Client: Which surface of the target, a Deinococcus metallophosphoesterase family protein, does this nanobody cover?

Target: MRVAVISDVHGNAFALEAVLRDIRAAAPDLTVNLGDQVEGSADPARALSMQAELARGGALEVRGNNEEKLWPGGRRSPLSLSYGAWLTANTDPALLARVAALPLTARAGELLAFHGTPDRAWDSLL

Starting nanobody: QVQLVETGGGLVQPGGSLRLSCTASGFTSNDYVMTWYRQAPGKQRELVAVIVTSTGVTNYTDSVRGRFTISRDNTKNMVYLQMNSLKPEDTAVYYCNVLFYDSWGQGTQVTVSS

Folding the sequences together gives this model.
Amino acid sequence: MRVAVISDVHGNAFALEAVLRDIRAAAPDLTVNLGDQVEGSADPARALSMQAELARGGALEVRGNNEEKLWPGGRRSPLSLSYGAWLTANTDPALLARVAALPLTARAGELLAFHGTPDRAWDSLL
Amino acid sequence: QVQLVETGGGLVQPGGSLRLSCTASGFTSNDYVMTWYRQAPGKQRELVAVIVTSTGVTNYTDSVRGRFTISRDNTKNMVYLQMNSLKPEDTAVYYCNVLFYDSWGQGTQVTVSS
Repeated sequence: MRVAVISDVHGNAFALEAVLRDIRAAAPDLTVNLGDQVEGSADPARALSMQAELARGGALEVRGNNEEKLWPGGRRSPLSLSYGAWLTANTDPALLARVAALPLTARAGELLAFHGTPDRAWDSLL
Repeated sequence: QVQLVETGGGLVQPGGSLRLSCTASGFTSNDYVMTWYRQAPGKQRELVAVIVTSTGVTNYTDSVRGRFTISRDNTKNMVYLQMNSLKPEDTAVYYCNVLFYDSWGQGTQVTVSS
């Protein structure tokens, strides 16, 4: 079983397009997205849409710490609040609702996917 | 100003049901994401369910999918969380909110205990 793993797209649709081209050429049995899909300025709406399409094709997804920033109280600074307001105004709310509800972990057979640790998306795995 | 009031919590036995209500007032836009959030003692906060106010599109965390249903009444600015097949691990204070909003209501305690 060959697994492609992507992570930390951070709204960069341009990098994601190149990565998806490589994944398509490698033809893996499963793709796993480890989260942090959002929280960049390059093209977050398009990046979220592309990752939603990947999930519709069967990719597993987990949330990262940046998806938790979408949650109530997830943003604490004026700069972070300003980014959240901008993101909300410029992104389809259905795409935001989708990534806001991503699971902390996902499983395929013996494979366990997570961001940070299985208990916390903010944890360092060391 | 913006106010969020949660009601409907209580004590219930495992397998039971509760319906939480959220009154949201003071918001000027109809196109936002309403959320239910929970926090158990000693645990991190956890998003439970979301609904897009304009379209009715919903999503859920995996731990509640199939057991909980979020809904809303546009005419009353009410959001509901129907919780069925309750388990002890659902014990928490439940809060409603809007995605990115930075203020809280008091929450409503849900206790699932035999």

Consultant: It covers the target's loop around Trp71 and Pro72, plus helical surfaces bearing Leu70, Gly84, Pro93 and Ala97. All structures and binding outcomes here are computed, not measured. Numbering runs sequentially along each chain, without an antibody scheme. Each mutant edits the template, the best nanobody so far.

Client: Take threonine 35 to glutamate with asparagine 59 to phenylalanine. Thr35 in CDR1 grazes target Pro72, and Asn59 in CDR2 rests on target Ala101.

Consultant: Predicted affinity is lower, and the mutant has no reliable pose. A buried charge or an oversized ring could be responsible, but the edits cannot be separated.

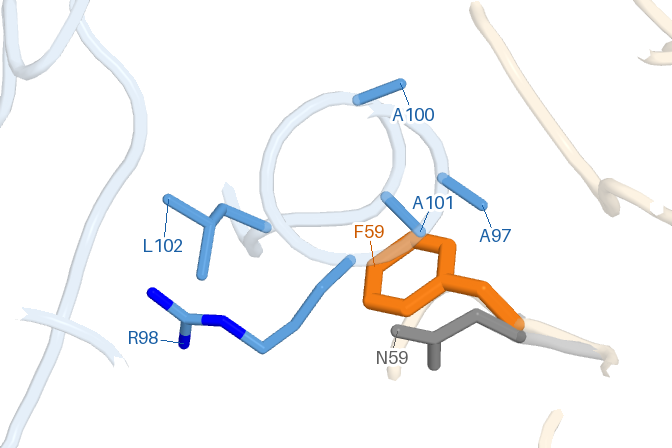
Asparagine 59 to phenylalanine, overlaid on the template's pose near target Ala97 and Ala101, with the old side chain gray, the new orange and target residues blue. Each close-up shows one of several predicted models, with close polar atoms joined by dashes; some don't hold up in repeat predictions, and the text doesn't count them.

Client: What about tyrosine 101 to arginine, in CDR3? Tyr101 shares a backbone hydrogen bond with target Gly73.

Consultant: The edit is predicted to stabilize the complex, so it enters the template. Arg101 makes the same backbone bond, which leaves the gain unexplained by contacts.

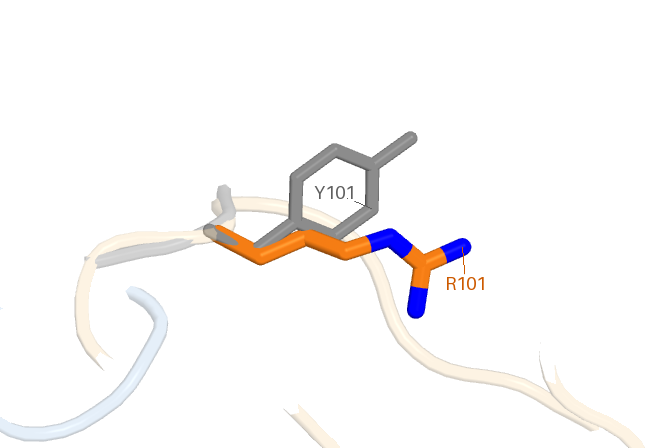
Tyrosine 101 to arginine, with no target residue near enough to draw.

Client: And valine 50 to threonine with valine 52 to isoleucine? These CDR2 valines touch target Ala97 and Pro93, respectively.

Consultant: This mutant is expected to be a weaker binder, and both valines stay. Its placement is uncertain; a hydroxyl may suit the nonpolar alanine poorly, or isoleucine may crowd the proline.

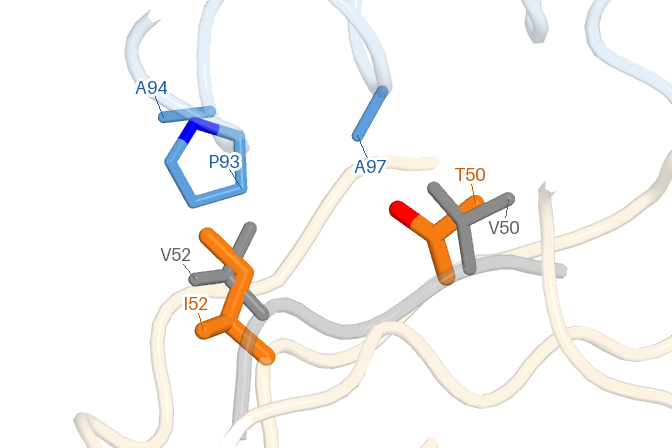
Valine 50 to threonine and valine 52 to isoleucine, near target Pro93 and Ala97.

Client: How about valine 52 to glutamine with asparagine 97 to leucine? Val52 meets target Pro93, and Asn97 in CDR3 meets target Pro72.

Consultant: Predicted affinity is far lower, with no dependable pose. Glutamine may spoil a nonpolar contact, or leucine may fit badly against the target's loop.

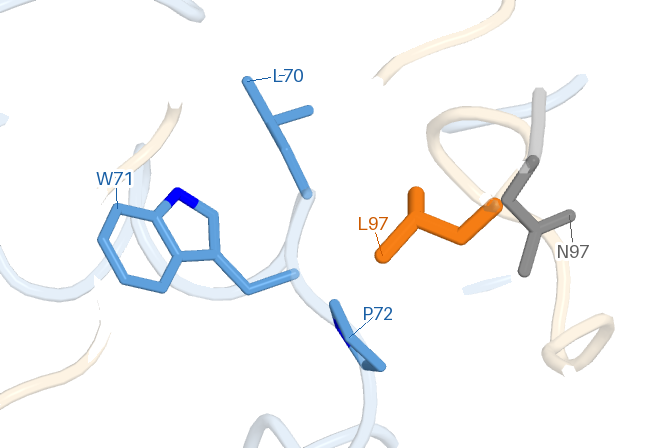
Asparagine 97 to leucine, near target Leu70, Trp71 and Pro72.

Client: Consider threonine 35 to tyrosine with asparagine 59 to glutamate. The threonine brushes target Pro72, while the asparagine contacts target Ala101.

Consultant: Together they are predicted to destabilize the complex greatly. No clear pose emerges, so tyrosine's bulk and glutamate's charge are only suspects.

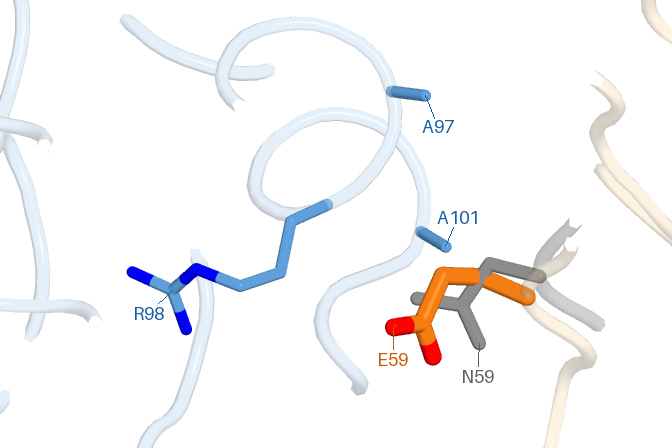
Asparagine 59 to glutamate, near target Ala97, Arg98 and Ala101.

Client: What does valine 52 to isoleucine do alone, where valine lies against target Pro93?

Consultant: Predicted affinity is lower, and the binding geometry is unresolved. One extra carbon is enough for a loss without the edit at binder position 50, which suggests little spare room beside the proline.

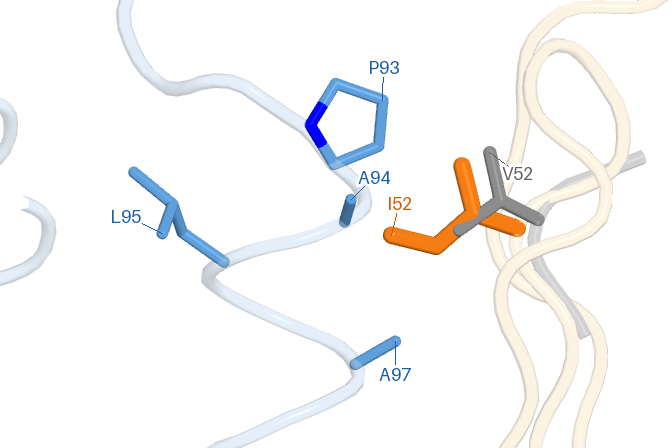
Valine 52 to isoleucine, overlaid on the template's pose near target Pro93 and Ala94.

Client: And threonine 35 to alanine with phenylalanine 100 to tyrosine? Thr35 skims target Pro72. Phe100 in CDR3 touches target Leu70, Arg75, Gly84 and Thr88, with a backbone hydrogen bond to that leucine.

Consultant: Predicted affinity is about unchanged, so the template stands. Ala35 has no steady contact, and Tyr100 touches target Leu70, Gly84 and Leu87 without the backbone bond. Binder Arg101 also loses its bond, while binder Arg45 replaces Asn97 against target Pro72. The new packing may offset the losses.

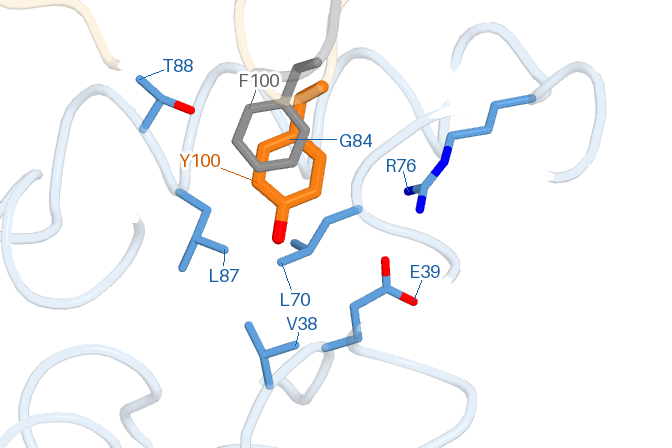
Phenylalanine 100 to tyrosine, near target Leu70, Gly84 and Leu87.

Client: What of aspartate 31 to threonine with phenylalanine 100 to methionine? Asp31 in CDR1 hardly reaches target Pro93, and Phe100 occupies that patch around target Leu70.

Consultant: This is expected to be a stronger binder, and both edits are kept. Thr31 settles against target Pro93. Met100 retains the backbone bond and touches target Leu70, Arg76, Leu81 and Gly84. Binder Asp102 gains a salt bridge to target Arg76, though binder Leu99 leaves target Leu70. Flexible methionine may let CDR3 fit better, but either edit could account for the gain.

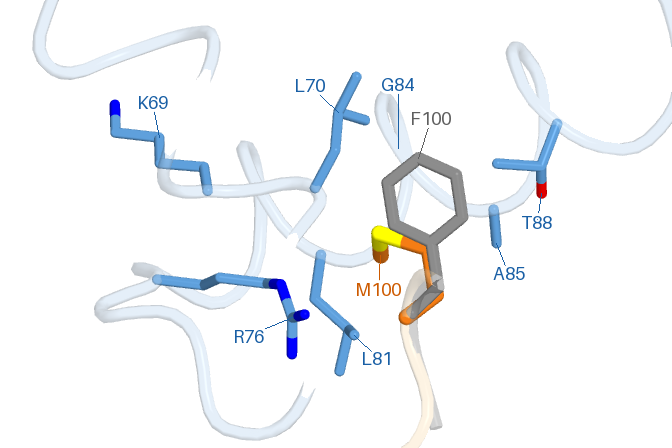
Phenylalanine 100 to methionine, near target Leu70, Arg76, Leu81 and Gly84.

Client: Take valine 33 to leucine with asparagine 97 to serine. Val33 in CDR1 contacts target Pro93 and Ala97; binder Asn97 contacts target Pro72.

Consultant: Predicted affinity is higher, making this the template. Leu33 additionally reaches target Leu96, and Ser97 still touches target Pro72. Among other shifts, binder Arg45 hydrogen bonds to that proline's backbone and binder Val57 meets target Ala94, while Met100 loses target Arg76 and Leu81. Leucine's longer reach and serine's smaller size may both improve the fit.

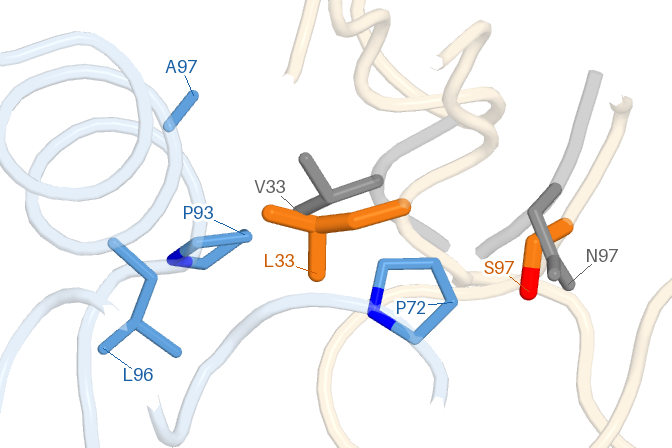
Valine 33 to leucine and asparagine 97 to serine, near target Pro72, Pro93 and Leu96.

Client: And leucine 33 to phenylalanine, where leucine spans target Pro93, Leu96 and Ala97?

Consultant: That is predicted to destabilize the complex severely, leaving no trustworthy pose. The rigid ring is probably too large for the space against this helix.

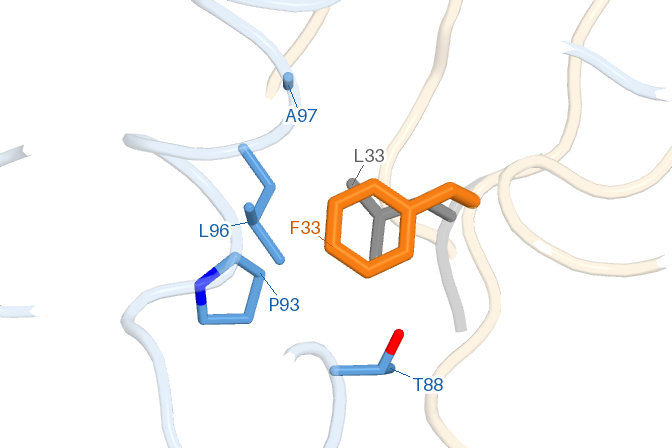
Leucine 33 to phenylalanine, near target Pro93, Leu96 and Ala97.

Client: How about leucine 99 to serine with methionine 100 to isoleucine, in CDR3? Leu99 touches target Leu70, Trp71 and Ala100. Met100 touches target Leu70, Gly84 and Thr88.

Consultant: The mutant is expected to be a much weaker binder and cannot be placed reliably. Serine may leave a hydrophobic patch uncovered, or branched isoleucine may distort the loop.

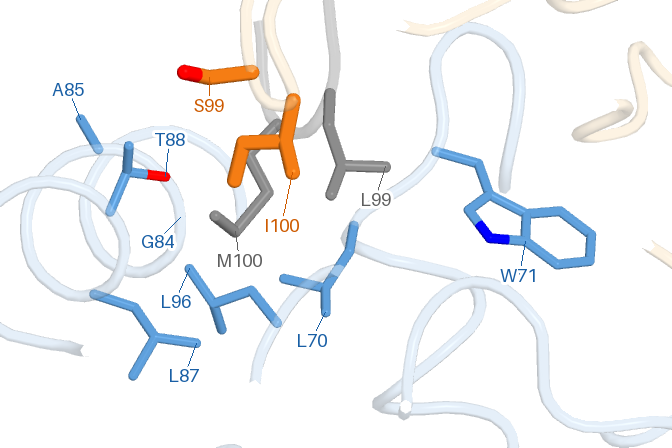
Leucine 99 to serine and methionine 100 to isoleucine, near target Leu70, Trp71 and Gly84.

Client: And methionine 100 to isoleucine alone, starting from those same contacts?

Consultant: Predicted affinity stays about level, and the template keeps methionine. Ile100 retains the backbone bond and contacts with target Leu70 and Gly84, while binder Asp102 gains a hydrogen bond to the backbone of target Gly73. This points to leucine 99 to serine as the likely cause of the previous loss.

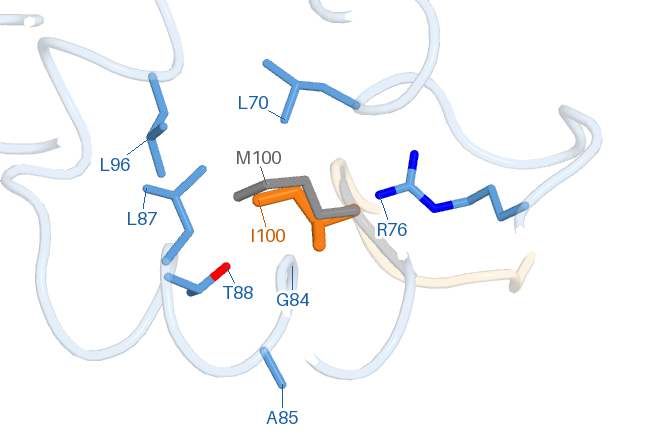
Methionine 100 to isoleucine, near target Leu70 and Gly84.

Client: Consider valine 50 to glutamate with valine 57 to leucine. These CDR2 valines sit on target Ala97 and Ala94, respectively.

Consultant: Predicted affinity is much lower, with no convincing pose. Alanine offers nothing to compensate a buried charge, though the larger leucine could also contribute.

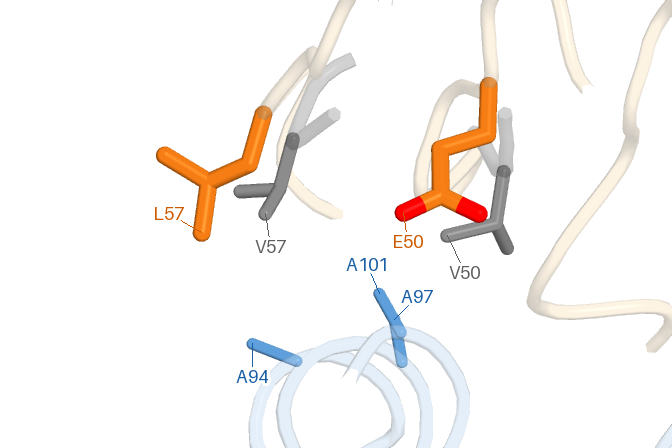
Valine 50 to glutamate and valine 57 to leucine, near target Ala94 and Ala97.

Client: What about serine 97 to arginine with leucine 99 to isoleucine? Ser97 meets target Pro72, and Leu99 covers target Leu70, Trp71 and Ala100.

Consultant: The pair is predicted to destabilize the complex. Arg97 still meets the proline, but Ile99 keeps only target Leu70. Binder Arg45 gains target Trp71, while binder Thr31, Met100 and Trp104 lose target Pro93, Thr88 and Gly73, respectively. Isoleucine's shape may cover the patch poorly, or arginine may nudge the nanobody aside.

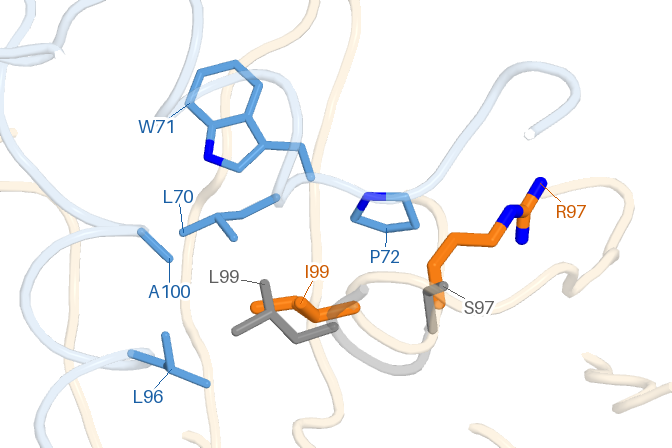
Serine 97 to arginine and leucine 99 to isoleucine, near target Leu70, Trp71 and Pro72.

Client: And leucine 33 to isoleucine with leucine 99 to glutamate? Leu33 lies on target Pro93, Leu96 and Ala97, and Leu99 on the patch around target Trp71.

Consultant: A far weaker binder is expected, with no settled pose. Charge in that hydrophobic patch is a plausible cause, although isoleucine's branching may matter too.

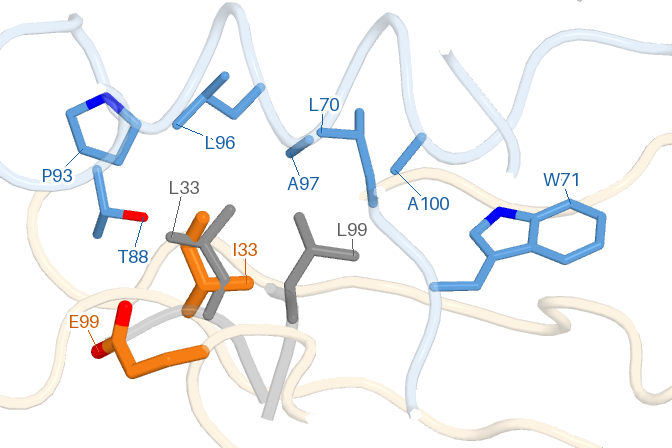
Leucine 33 to isoleucine and leucine 99 to glutamate, overlaid on the template's pose near target Trp71 and Leu96.

Client: Take threonine 35 to valine with asparagine 59 to histidine. Thr35 grazes target Pro72. Asn59 now hydrogen bonds to the backbone of target Ala97 and Arg98 and touches target Ala101.

Consultant: Predicted affinity is lower. Val35 rests on the proline, and His59 touches target Ala97 and Arg98 without those bonds. Binder Leu33 loses target Ala97, while binder Asp102 bonds to target Gly73. The added contacts may not repay the loss of asparagine's hydrogen bonds.

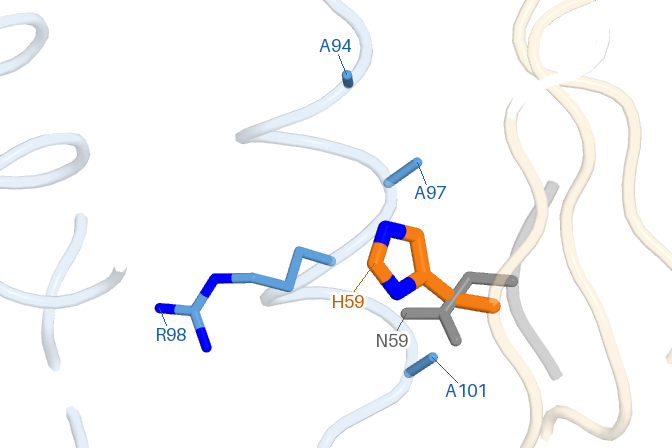
Asparagine 59 to histidine, near target Ala97 and Arg98.

Client: How about threonine 53 to serine with aspartate 102 to asparagine? Thr53 in CDR2 has no steady contact, and Asp102 in CDR3 brushes target Gly73, Arg75 and Leu81.

Consultant: These edits are predicted to stabilize the complex, and both join the template. Ser53 still lacks a steady contact. Asn102 lies against target Arg75, Arg76 and Leu81 and hydrogen bonds to the Arg76 backbone. The backbone of binder Met100 also bonds to that arginine, though Met100 loses target Thr88 and Leu33 loses target Pro93. The neutral amide, which can donate hydrogen bonds, plausibly helps, but its effect is not isolated.

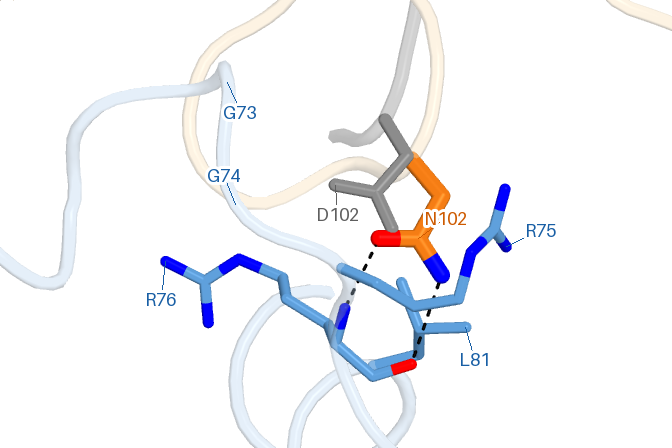
Aspartate 102 to asparagine, near target Arg75, Arg76 and Leu81.

Client: And leucine 33 to asparagine with serine 97 to asparagine? Leu33 touches target Leu96 and Ala97, and Ser97 touches target Pro72.

Consultant: Predicted affinity is far lower, and the pose is uncertain. Earlier templates accommodate Asn97, so suspicion falls mainly on polar Asn33 facing a nonpolar surface.

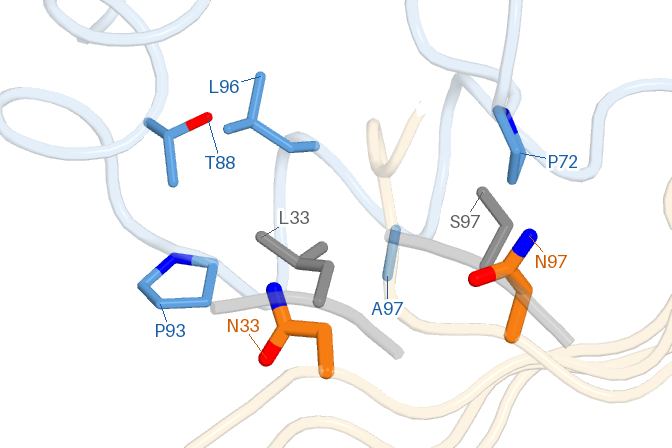
Leucine 33 to asparagine and serine 97 to asparagine, near target Pro72, Leu96 and Ala97.

Client: Which design is best overall?

Consultant: The template carrying Thr31, Leu33, Ser53, Ser97, Met100, Arg101 and Asn102. Its predicted affinity is far higher than the starting nanobody's, and its interface is modelled with confidence.

Final nanobody: QVQLVETGGGLVQPGGSLRLSCTASGFTSNTYLMTWYRQAPGKQRELVAVIVSSTGVTNYTDSVRGRFTISRDNTKNMVYLQMNSLKPEDTAVYYCSVLMRNSWGQGTQVTVSS

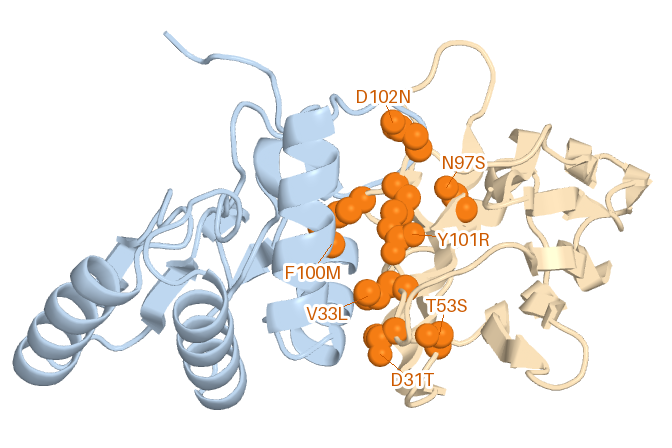
The final complex, with the target pale blue, the binder pale orange and side chains that differ from the start as orange spheres.

Client: What does this target want from a binder?

Consultant: The predictions favor closely sized nonpolar side chains: Leu99 against target Leu70, Trp71 and Ala100, Leu33 against target Leu96 and Ala97, and valines at binder positions 50, 52 and 57 along that same helix. Binder position 100 is more tolerant, with methionine or isoleucine keeping the backbone bond to target Leu70.

Around this core, they favor asparagines at binder positions 59 and 102 for bonding to the target's backbone, and small Ser97 beside target Pro72. The binder's framework residues Tyr37, Arg45, Leu47 and Trp104 help cover the target's loop.

They disfavor an aromatic ring at binder position 33 and even modest enlargement at 52. Paired edits also argue, less directly, for avoiding polar or charged side chains at binder positions 33, 50 and 99, and bulky or charged ones at 35 and 59.